# Fitting a nanobody to an acidic, aromatic site on a DUF3768 protein

The site on this DUF3768 domain-containing protein posed a mixed chemical problem. Its loops and strands carried many carboxylates, which are costly to strip of water unless they receive polar partners. Among them lay aromatic rings, which generally suit close packing. A nanobody had to accommodate both.

Target sequence: MSQSSPNAMSQAERIARVAELNDALRRSIHSPGRNQIVMTAGVAALIGDVALFRGFRRRAEIIRIVRDYDSFTPDNDPVGEHDFGRFEFEDAILYWKIDYYDLELAYGSADAAKPEVTTRVLTILLADEY

Starting nanobody: EVQLVESGGGLVQTGDSLRLSCAASGSISRFSSMAWFRQAPGKQRELVARVRSNGSTTYADFAKVRFTISRDTAKQTVYLQMSSLRPEDTAVYYCAVFDGAHTYWGQGTQVTVSS

In silico complex, binder last:
């Protein structure tokens, strides 16, 4: 029987909860709710004009890769939060990352395991911008 | 290649404070995250605290109140201020830096808290 309080989580359970919330944001990347999905100027330049088929297709493919990302290892995700990933797209190296802010986006979140006090911002960026 | 040098460990008494430092050498992105982990004898290595490049932090429950992680970006150094130390905090404390592809680990510094 656990001796922790009703709301106490072990470190492993807390990390798993954060990873679950991060995975949920990526998997619903088209409907982030109050969270945010951001592409940097460098990624926008790589995509090009989305009114053209090539730009539309490039954006869709980048979003698909991020949505479906599952290549976490102890070396590239030592905390286990599923908050960062690296991928290739058309000979460029890109990253996605999730940052945890308070609801006003002024400071870091008080508790990334609690979506009610957290705004998640997923950023897609070029590796050389990082 | 990043090299990490931890310092500040030692033998202290219950209730004491201790400050650990970890300096990174070599090329490290200013956007890297830095962390402290610890491993007690016979236990798995566990996160103590992590600070990301935007200043956001993650703490284990045992560390939330008593420990503070901070970084000095100009010096490529991460600190762990430990207060109200307890015997169960006895462990080897490891610095870790994640640079976007790999995690680099220090050799560890021993913290021993006597009754």
């Amino acid at each position: 029987m656990s001796q922790s309080s009703p709301n106490a989580m072990s470190q492993a359970e807390r990390i798993a909860r954060v990873a679950e919330l991060n995975d949920a944001l990526r998997r619903s990347i088209h409907s982030p709710g109050r969270n945010q999905i951001v592409m940097t100027a460098g990624v926008a330049a790589l995509i090009g004009d989305v009114a053209l088929f090539r730009g539309f297709r490039r954006r869709a493919e980048i979003i698909r890769i991020v949505r479906d990302y599952d290549s976490f290892t102890p070396d590239n995700d030592p905390v286990g939060e599923h908050d960062f990933g690296r991928f290739e797209f058309e000979d460029a190296i890109l990253y996605w990352k999730i940052d945890y802010y308070d609801l006003e986006l002024a400071y870091g979140s008080a508790d990334a395991a609690k979506p009610e006090v957290t705004t998640r911002v997923l950023t897609i960026l070029l590796a050389d911008e990082y | 290649e990043v090299q990490l040098v931890e310092s500040g460990g030692g033998l202290v008494q219950t209730g004491d404070s201790l400050r650990l430092s970890c300096a990174a050498s070599g090329s490290i992105s200013r956007f890297s995250s830095m962390a402290w982990f610890r491993q007690a004898p016979g236990k798995q290595r566990e996160l103590v605290a992590r600070v990301r490049s935007n200043g956001s932090t993650t703490y284990a429950d045992f560390a939330k109140v008593r420990f503070t992680i901070s970084r000095d970006t100009a010096k490529q150094t991460v600190y762990l201020q430990m207060s109200s130390l307890r015997p169960e905090d006895t462990a080897v404390y490891y610095c870790a830096v994640f640079d976007g592809a790999h995690t680099y680990w220090g050799q560890g510094t021993q913290v021993t808290v006597s009754s």

All structures and binding effects described here were computed, and none is an experimental finding. Residues are numbered sequentially along each chain, without an antibody numbering scheme. Each design was built on the best design so far and compared with it.

## G100I

Binder G100, in CDR3, only grazed the target's F84, R86, Y95 and Y130. Put simply, G100I was predicted to make the binder stick much less tightly. No reliable pose emerged, and the mutation was dropped. A branched side chain may not have fitted there, or the loop may have needed glycine's backbone freedom.

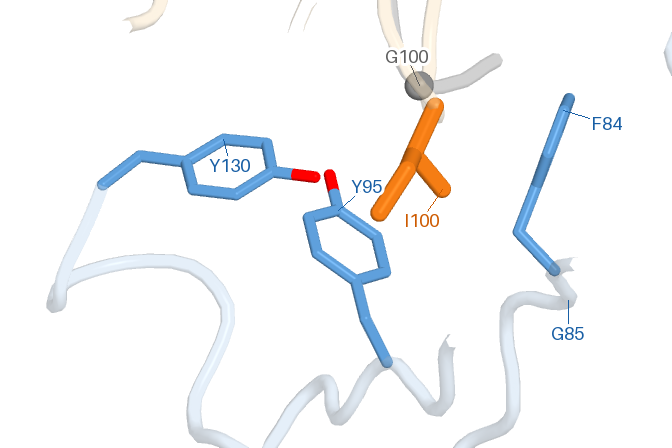
G100I near target F84, Y95 and Y130, with the old side chain gray, the new one orange and target residues blue. The close-ups each come from a single predicted structure, whose polar contacts are dashed; the text follows the consensus of the predictions, so the two can differ.

## F98Q and G100H

This design changed two CDR3 residues: F98, which rested against target N76 and F84, and the lightly touching G100. Predicted engagement of the target waned. The complex could not be modelled with confidence, and the pair was discarded. Losing glycine was again a plausible cause, although the two effects could not be separated.

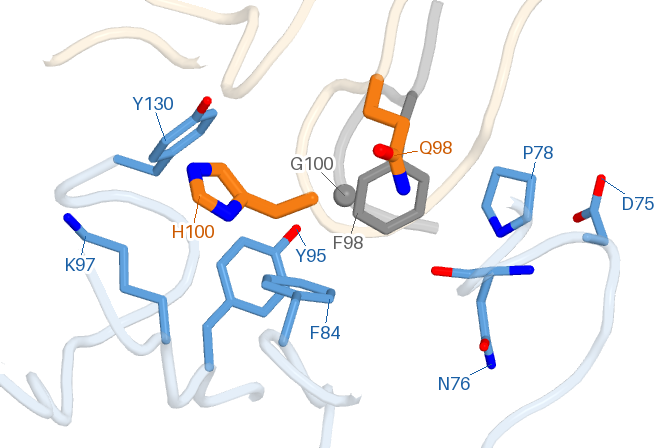
F98Q and G100H with target N76, F84, Y95 and Y130.

## R52S

In CDR2, R52 formed salt bridges with target D83 and D99, hydrogen-bonded to the backbone of I98 and lay against the target's Y100. R52S was a predicted loss for binding. It yielded no dependable pose, so arginine stayed. Serine was probably too short to reach either the acidic groups or the tyrosine ring.

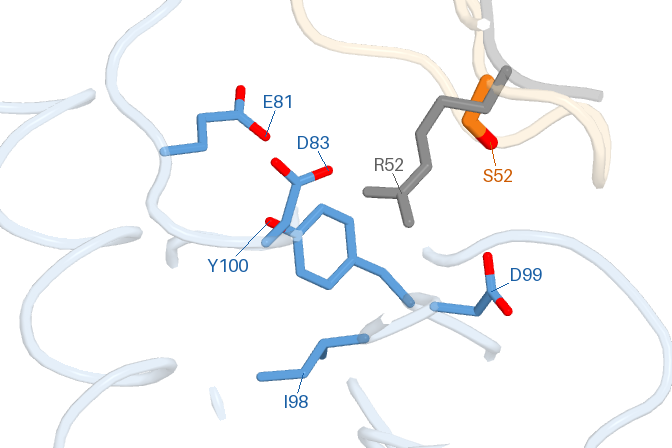
R52S with target D83, I98, D99 and Y100.

## R50G

Nearby in CDR2, R50 leaned on target V79 and paired with the carboxylates of E81 and D83. Put simply, R50G greatly loosened the binder's modelled hold. Its placement became uncertain, and the mutation was set aside. Glycine removed both a packing surface and a positive charge, probably leaving the acidic pair poorly compensated.

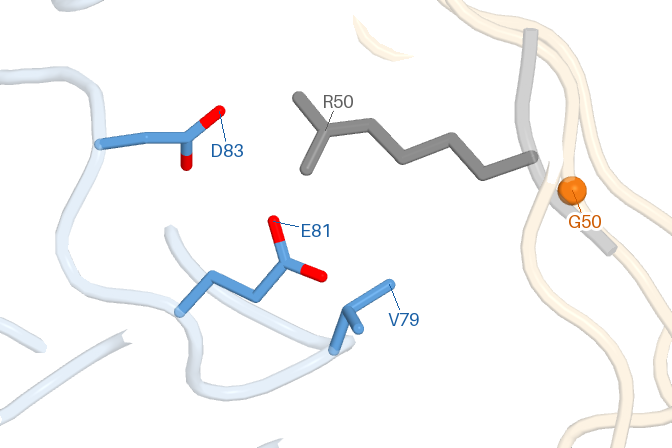
R50G with target V79, E81 and D83.

## F98R

Binder F98, packed against target N76 and F84, was next changed alone. Computed engagement of the target by the F98R variant intensified greatly, making it the best design so far.

Arginine kept the contact with F84, hydrogen-bonded to the N76 backbone and formed salt bridges with D77 and D83. Elsewhere, binder N54, S56 and A101 gained contacts with target Y101, G108 and R86, respectively. A long side chain with a hydrogen-bonding tip apparently suited this polar pocket better than a phenyl ring.

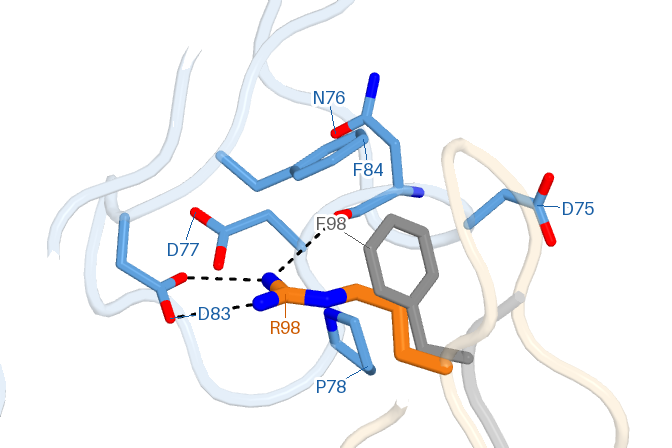
F98R with target N76, D77, D83 and F84.

## N54F

With R98 in place, N54 of CDR2 hydrogen-bonded to the backbone of target Y100 and touched the target's Y101. N54F was a large predicted loss for binding and was not kept.

Phenylalanine still met that Y101 but could not make the hydrogen bond. The binder also lost its links from R50 to target D83, S56 to G108 and T58 to E81, suggesting that the small amide had helped seat the whole loop.

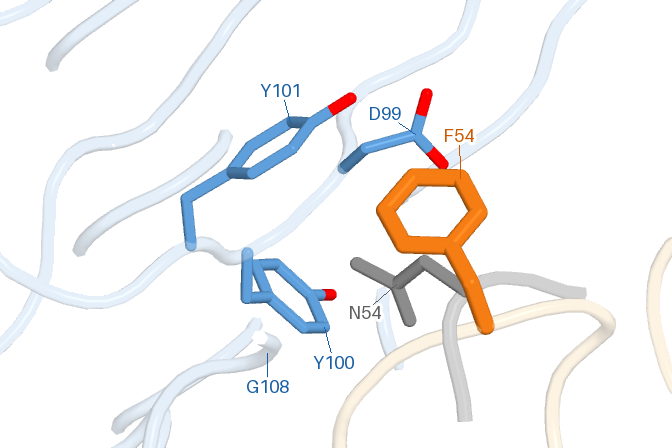
N54F with target Y100, Y101 and G108.

## T58R

Binder T58, also in CDR2, hydrogen-bonded to target E81. Put simply, T58R was expected to make the binder stick far less tightly, so threonine remained.

Arginine formed a salt bridge with E81 and touched target I15, but it also approached the positively charged target R14. Binder R50 lost its bridge to D83, while N54 and S56 lost packing contacts. Repulsion and extra bulk probably outweighed the new ion pair.

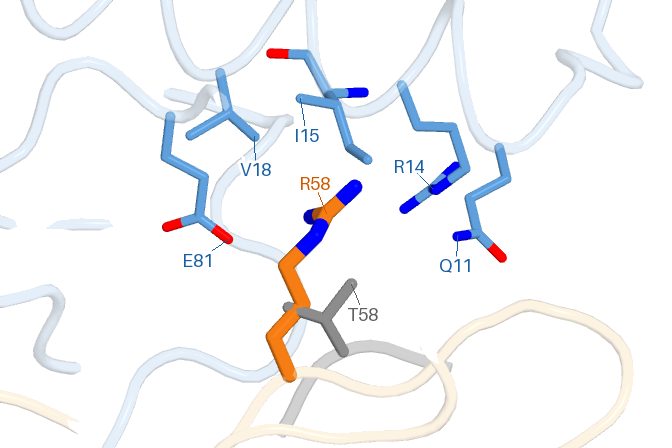
T58R with target R14, I15 and E81.

## H102P

In CDR3, H102 lay against target D75 and hydrogen-bonded to it. Engagement by the H102P variant waned in the prediction, and the design was abandoned.

Proline made no lasting target contact, and the backbone of neighboring T103 lost its own hydrogen bond to D75. Binder D61 and W105 gained contacts elsewhere, but these apparently did not make up for the weaker hold on that aspartate.

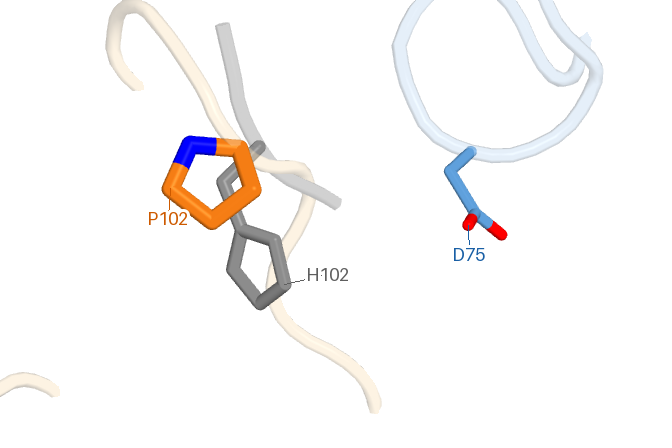
H102P beside target D75.

## S29A

Binder S29, in CDR1, sat against Y130, the last residue of the target chain shown. S29A was a large computed loss for binding. No trustworthy pose was found, and serine was retained. The hydroxyl may have helped shape CDR1, but the packing contact alone did not explain so large an effect.

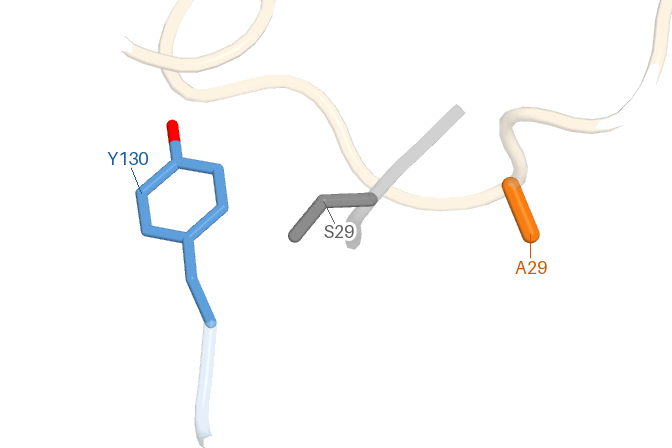
S29A beside target Y130, with the variant laid onto the earlier design's pose.

## G100W

Binder G100 still just brushed target F84, Y95 and Y130. Put simply, G100W was predicted to weaken the binder's grip severely. It gave no convincing pose and was dropped. As with isoleucine and histidine, the likely trouble was a lack of room or a backbone shape that favored glycine.

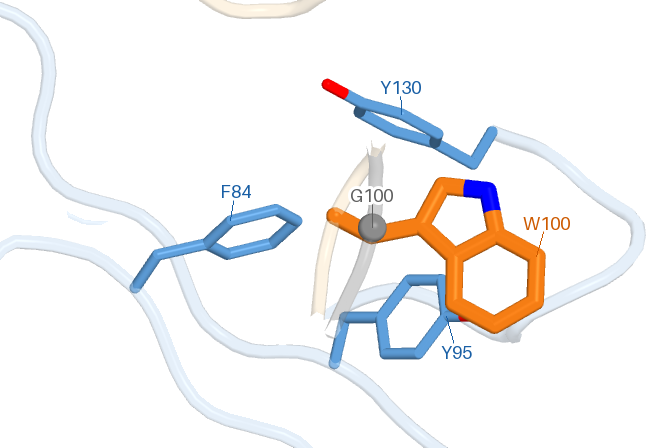
G100W with target F84, Y95 and Y130.

## S29P

This design returned to binder S29, which rested on target Y130. Modelled engagement by the S29P variant waned sharply, and serine again stayed.

Proline preserved the Y130 contact, and binder F31 gained one with target L125, while H102 stopped packing against D75. Touching Y130 was evidently not enough. Like alanine, proline lacked the hydroxyl, though the contacts left the cause unclear.

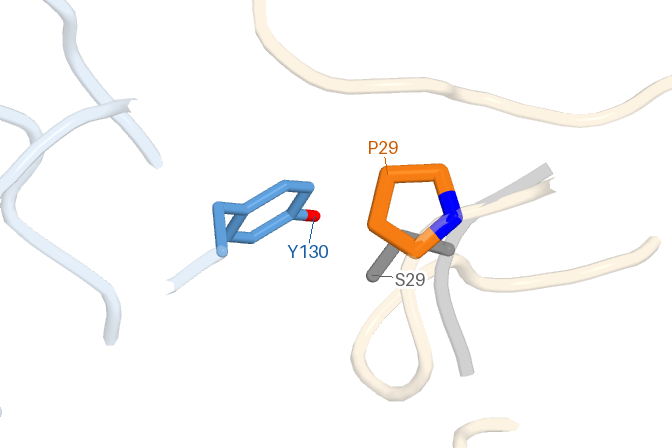
S29P beside target Y130.

## S29R and R50N

Here binder S29, against target Y130, was replaced together with R50, which bridged target E81 and D83. The pair was a large predicted loss for binding and was discarded.

R29 found no stable partner, and N50 touched V79 without forming the salt bridges. Binder F31 lost its packing on Y130, and R52 and H102 each lost a hydrogen bond. Both positions had been sensitive to single mutations, so either change could have been responsible.

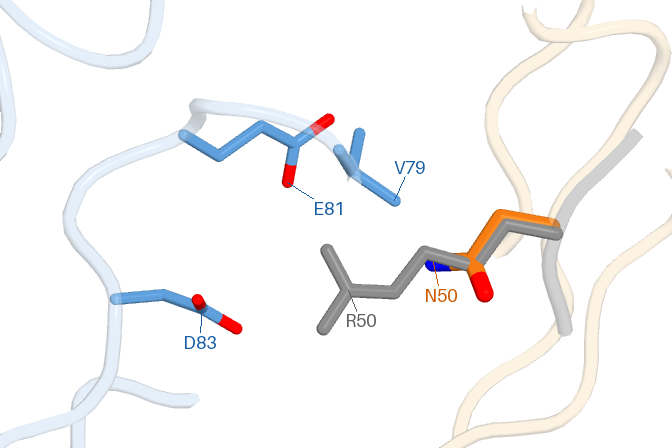
R50N, from the double mutant, with target V79, E81 and D83.

## A101P

Binder A101, in CDR3, touched target R86. Put simply, A101P made the binder stick more tightly in the prediction. It joined R98 in the best design so far.

Proline packed against target F84 and Y95 as well as R86, and binder D61 gained a contact with target S10. Proline rings often sit well on aromatic faces, and the restricted backbone may also have steadied CDR3.

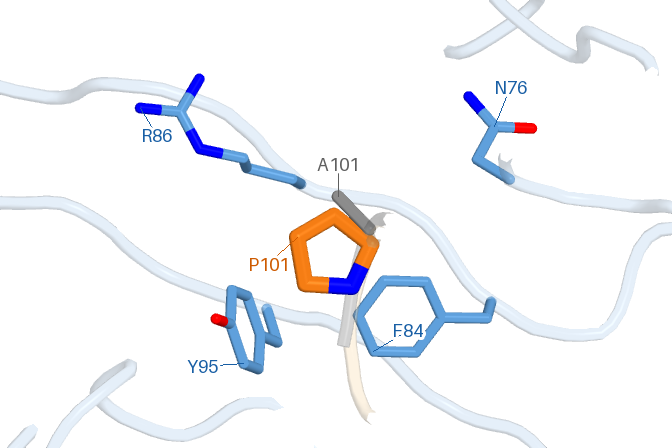
A101P with target F84, R86 and Y95.

## R52H and R98Q

Binder R52 now bridged target E81 and D83, bonded to the I98 backbone and packed against D83 and Y100. Binder R98 bridged D83 and touched F84. With both replaced, predicted engagement intensified, and this became the best design so far, with P101 retained.

H52 hydrogen-bonded to E81 and kept the contact with target Y100, while Q98 hydrogen-bonded to the N76 backbone. Binder F37 gained packing on V79, and R50 on E81. Three arginines had converged on D83, so removing two may have eased crowding and repulsion. Neither mutation could be credited alone, but salt bridges from these two positions were apparently dispensable.

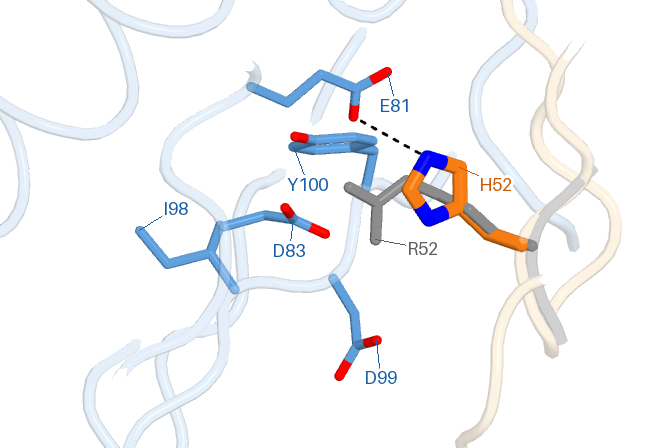
R52H, from the double mutant, with target E81, D83 and Y100.

## T103D

In CDR3, T103 hydrogen-bonded to the backbone of target D75 and rested on P78. T103D was a large modelled loss for binding and was not carried forward.

Aspartate kept the P78 contact but lost the hydrogen bond, and binder P101 lost its packing on R86. New contacts from binder L47, T58 and K64 did not compensate. A carboxylate was probably ill suited to a loop that already carried D75 and D77.

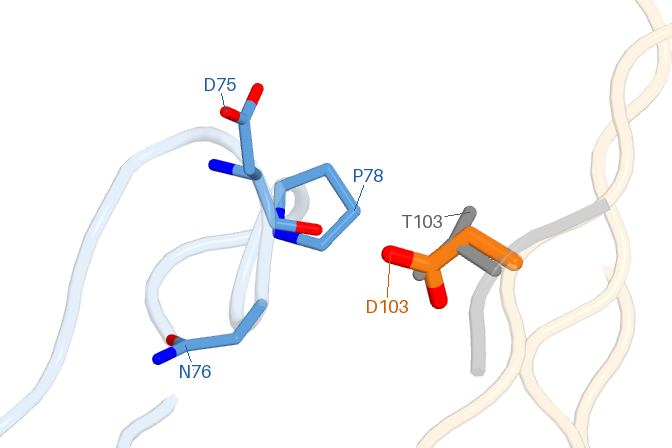
T103D with target D75, N76 and P78.

## S53W

Binder S53, in CDR2, had no consistent contact with the target. Put simply, S53W was predicted to leave the binder sticking about as tightly as before, so serine stayed.

Tryptophan packed against target D99 and hydrogen-bonded to it. There was evidently room for the ring, but the cost of partly burying a carboxylate may have offset the added contact.

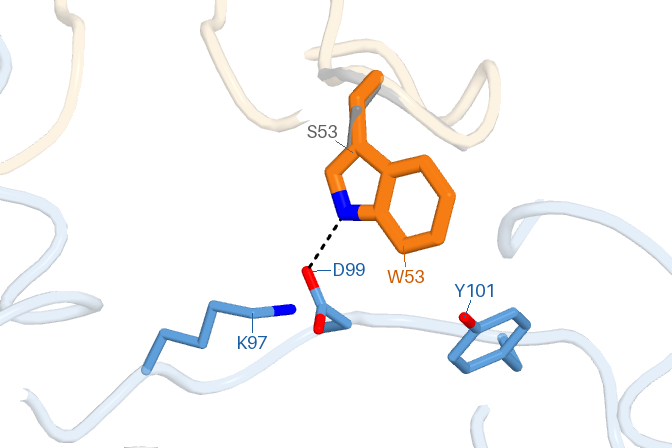
S53W with target K97, D99 and Y101.

## N54D

Binder N54 bonded to the backbone of target Y100, touched Y101 and shared a backbone-to-backbone hydrogen bond with G108. Computed engagement by the N54D variant waned steeply, and asparagine was kept.

Aspartate retained the bond to Y100 but lost the other two contacts and brought a negative charge close to target D99. Binder R50 also stopped packing on E81. Since the two side chains are nearly the same shape, charge repulsion was the likely cause.

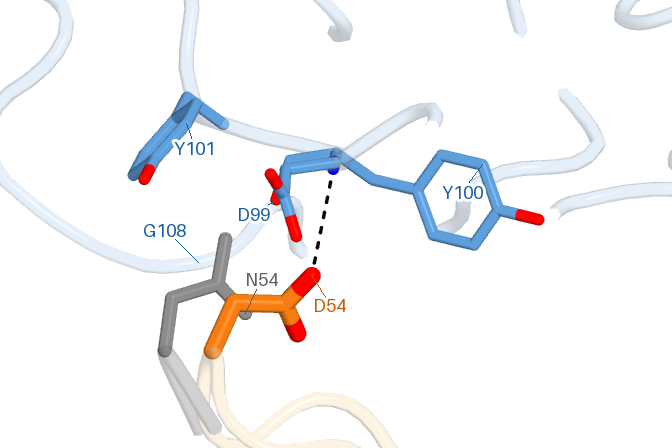
N54D with target D99, Y100, Y101 and G108.

## What the target wanted

The best design overall carried R52H, F98Q (reached through arginine) and A101P. Its interface was modelled with confidence, and its predicted binding was far better than that of the starting nanobody.

Final nanobody: EVQLVESGGGLVQTGDSLRLSCAASGSISRFSSMAWFRQAPGKQRELVARVHSNGSTTYADFAKVRFTISRDTAKQTVYLQMSSLRPEDTAVYYCAVQDGPHTYWGQGTQVTVSS

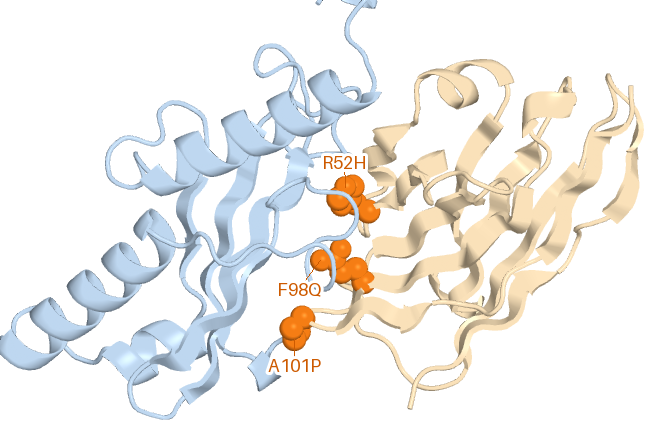
The final complex, with the target pale blue, the binder pale orange and the side chains that differ from the start as orange spheres.

In CDR2, the predictions favored one well-placed positive charge, binder R50, facing target E81 and D83, supported by hydrogen bonds from H52 and T58 to E81. Position 52 appeared to need enough reach to meet the target's Y100. Position 54 did best with a small, neutral amide that bonded to the target backbone.

In CDR3, they favored a hydrogen-bond donor at binder position 98 for the N76 backbone, glycine at 100, and proline at 101 against target F84, R86 and Y95. Histidine at 102 and threonine at 103 suited the loop around target D75. In CDR1, serine was preferred at 29, beside F31 and target Y130. Framework residues F37, L47 and W105 supplied nonpolar packing around target P78 and V79.

The predictions argued against bulk at binder positions 54 and 100, proline at 102, acidic groups at 54 and 103, and arginine at 58, where it approached target R14. Acidic as the site was, they favored polar groups of the right reach and placement over simply adding salt bridges.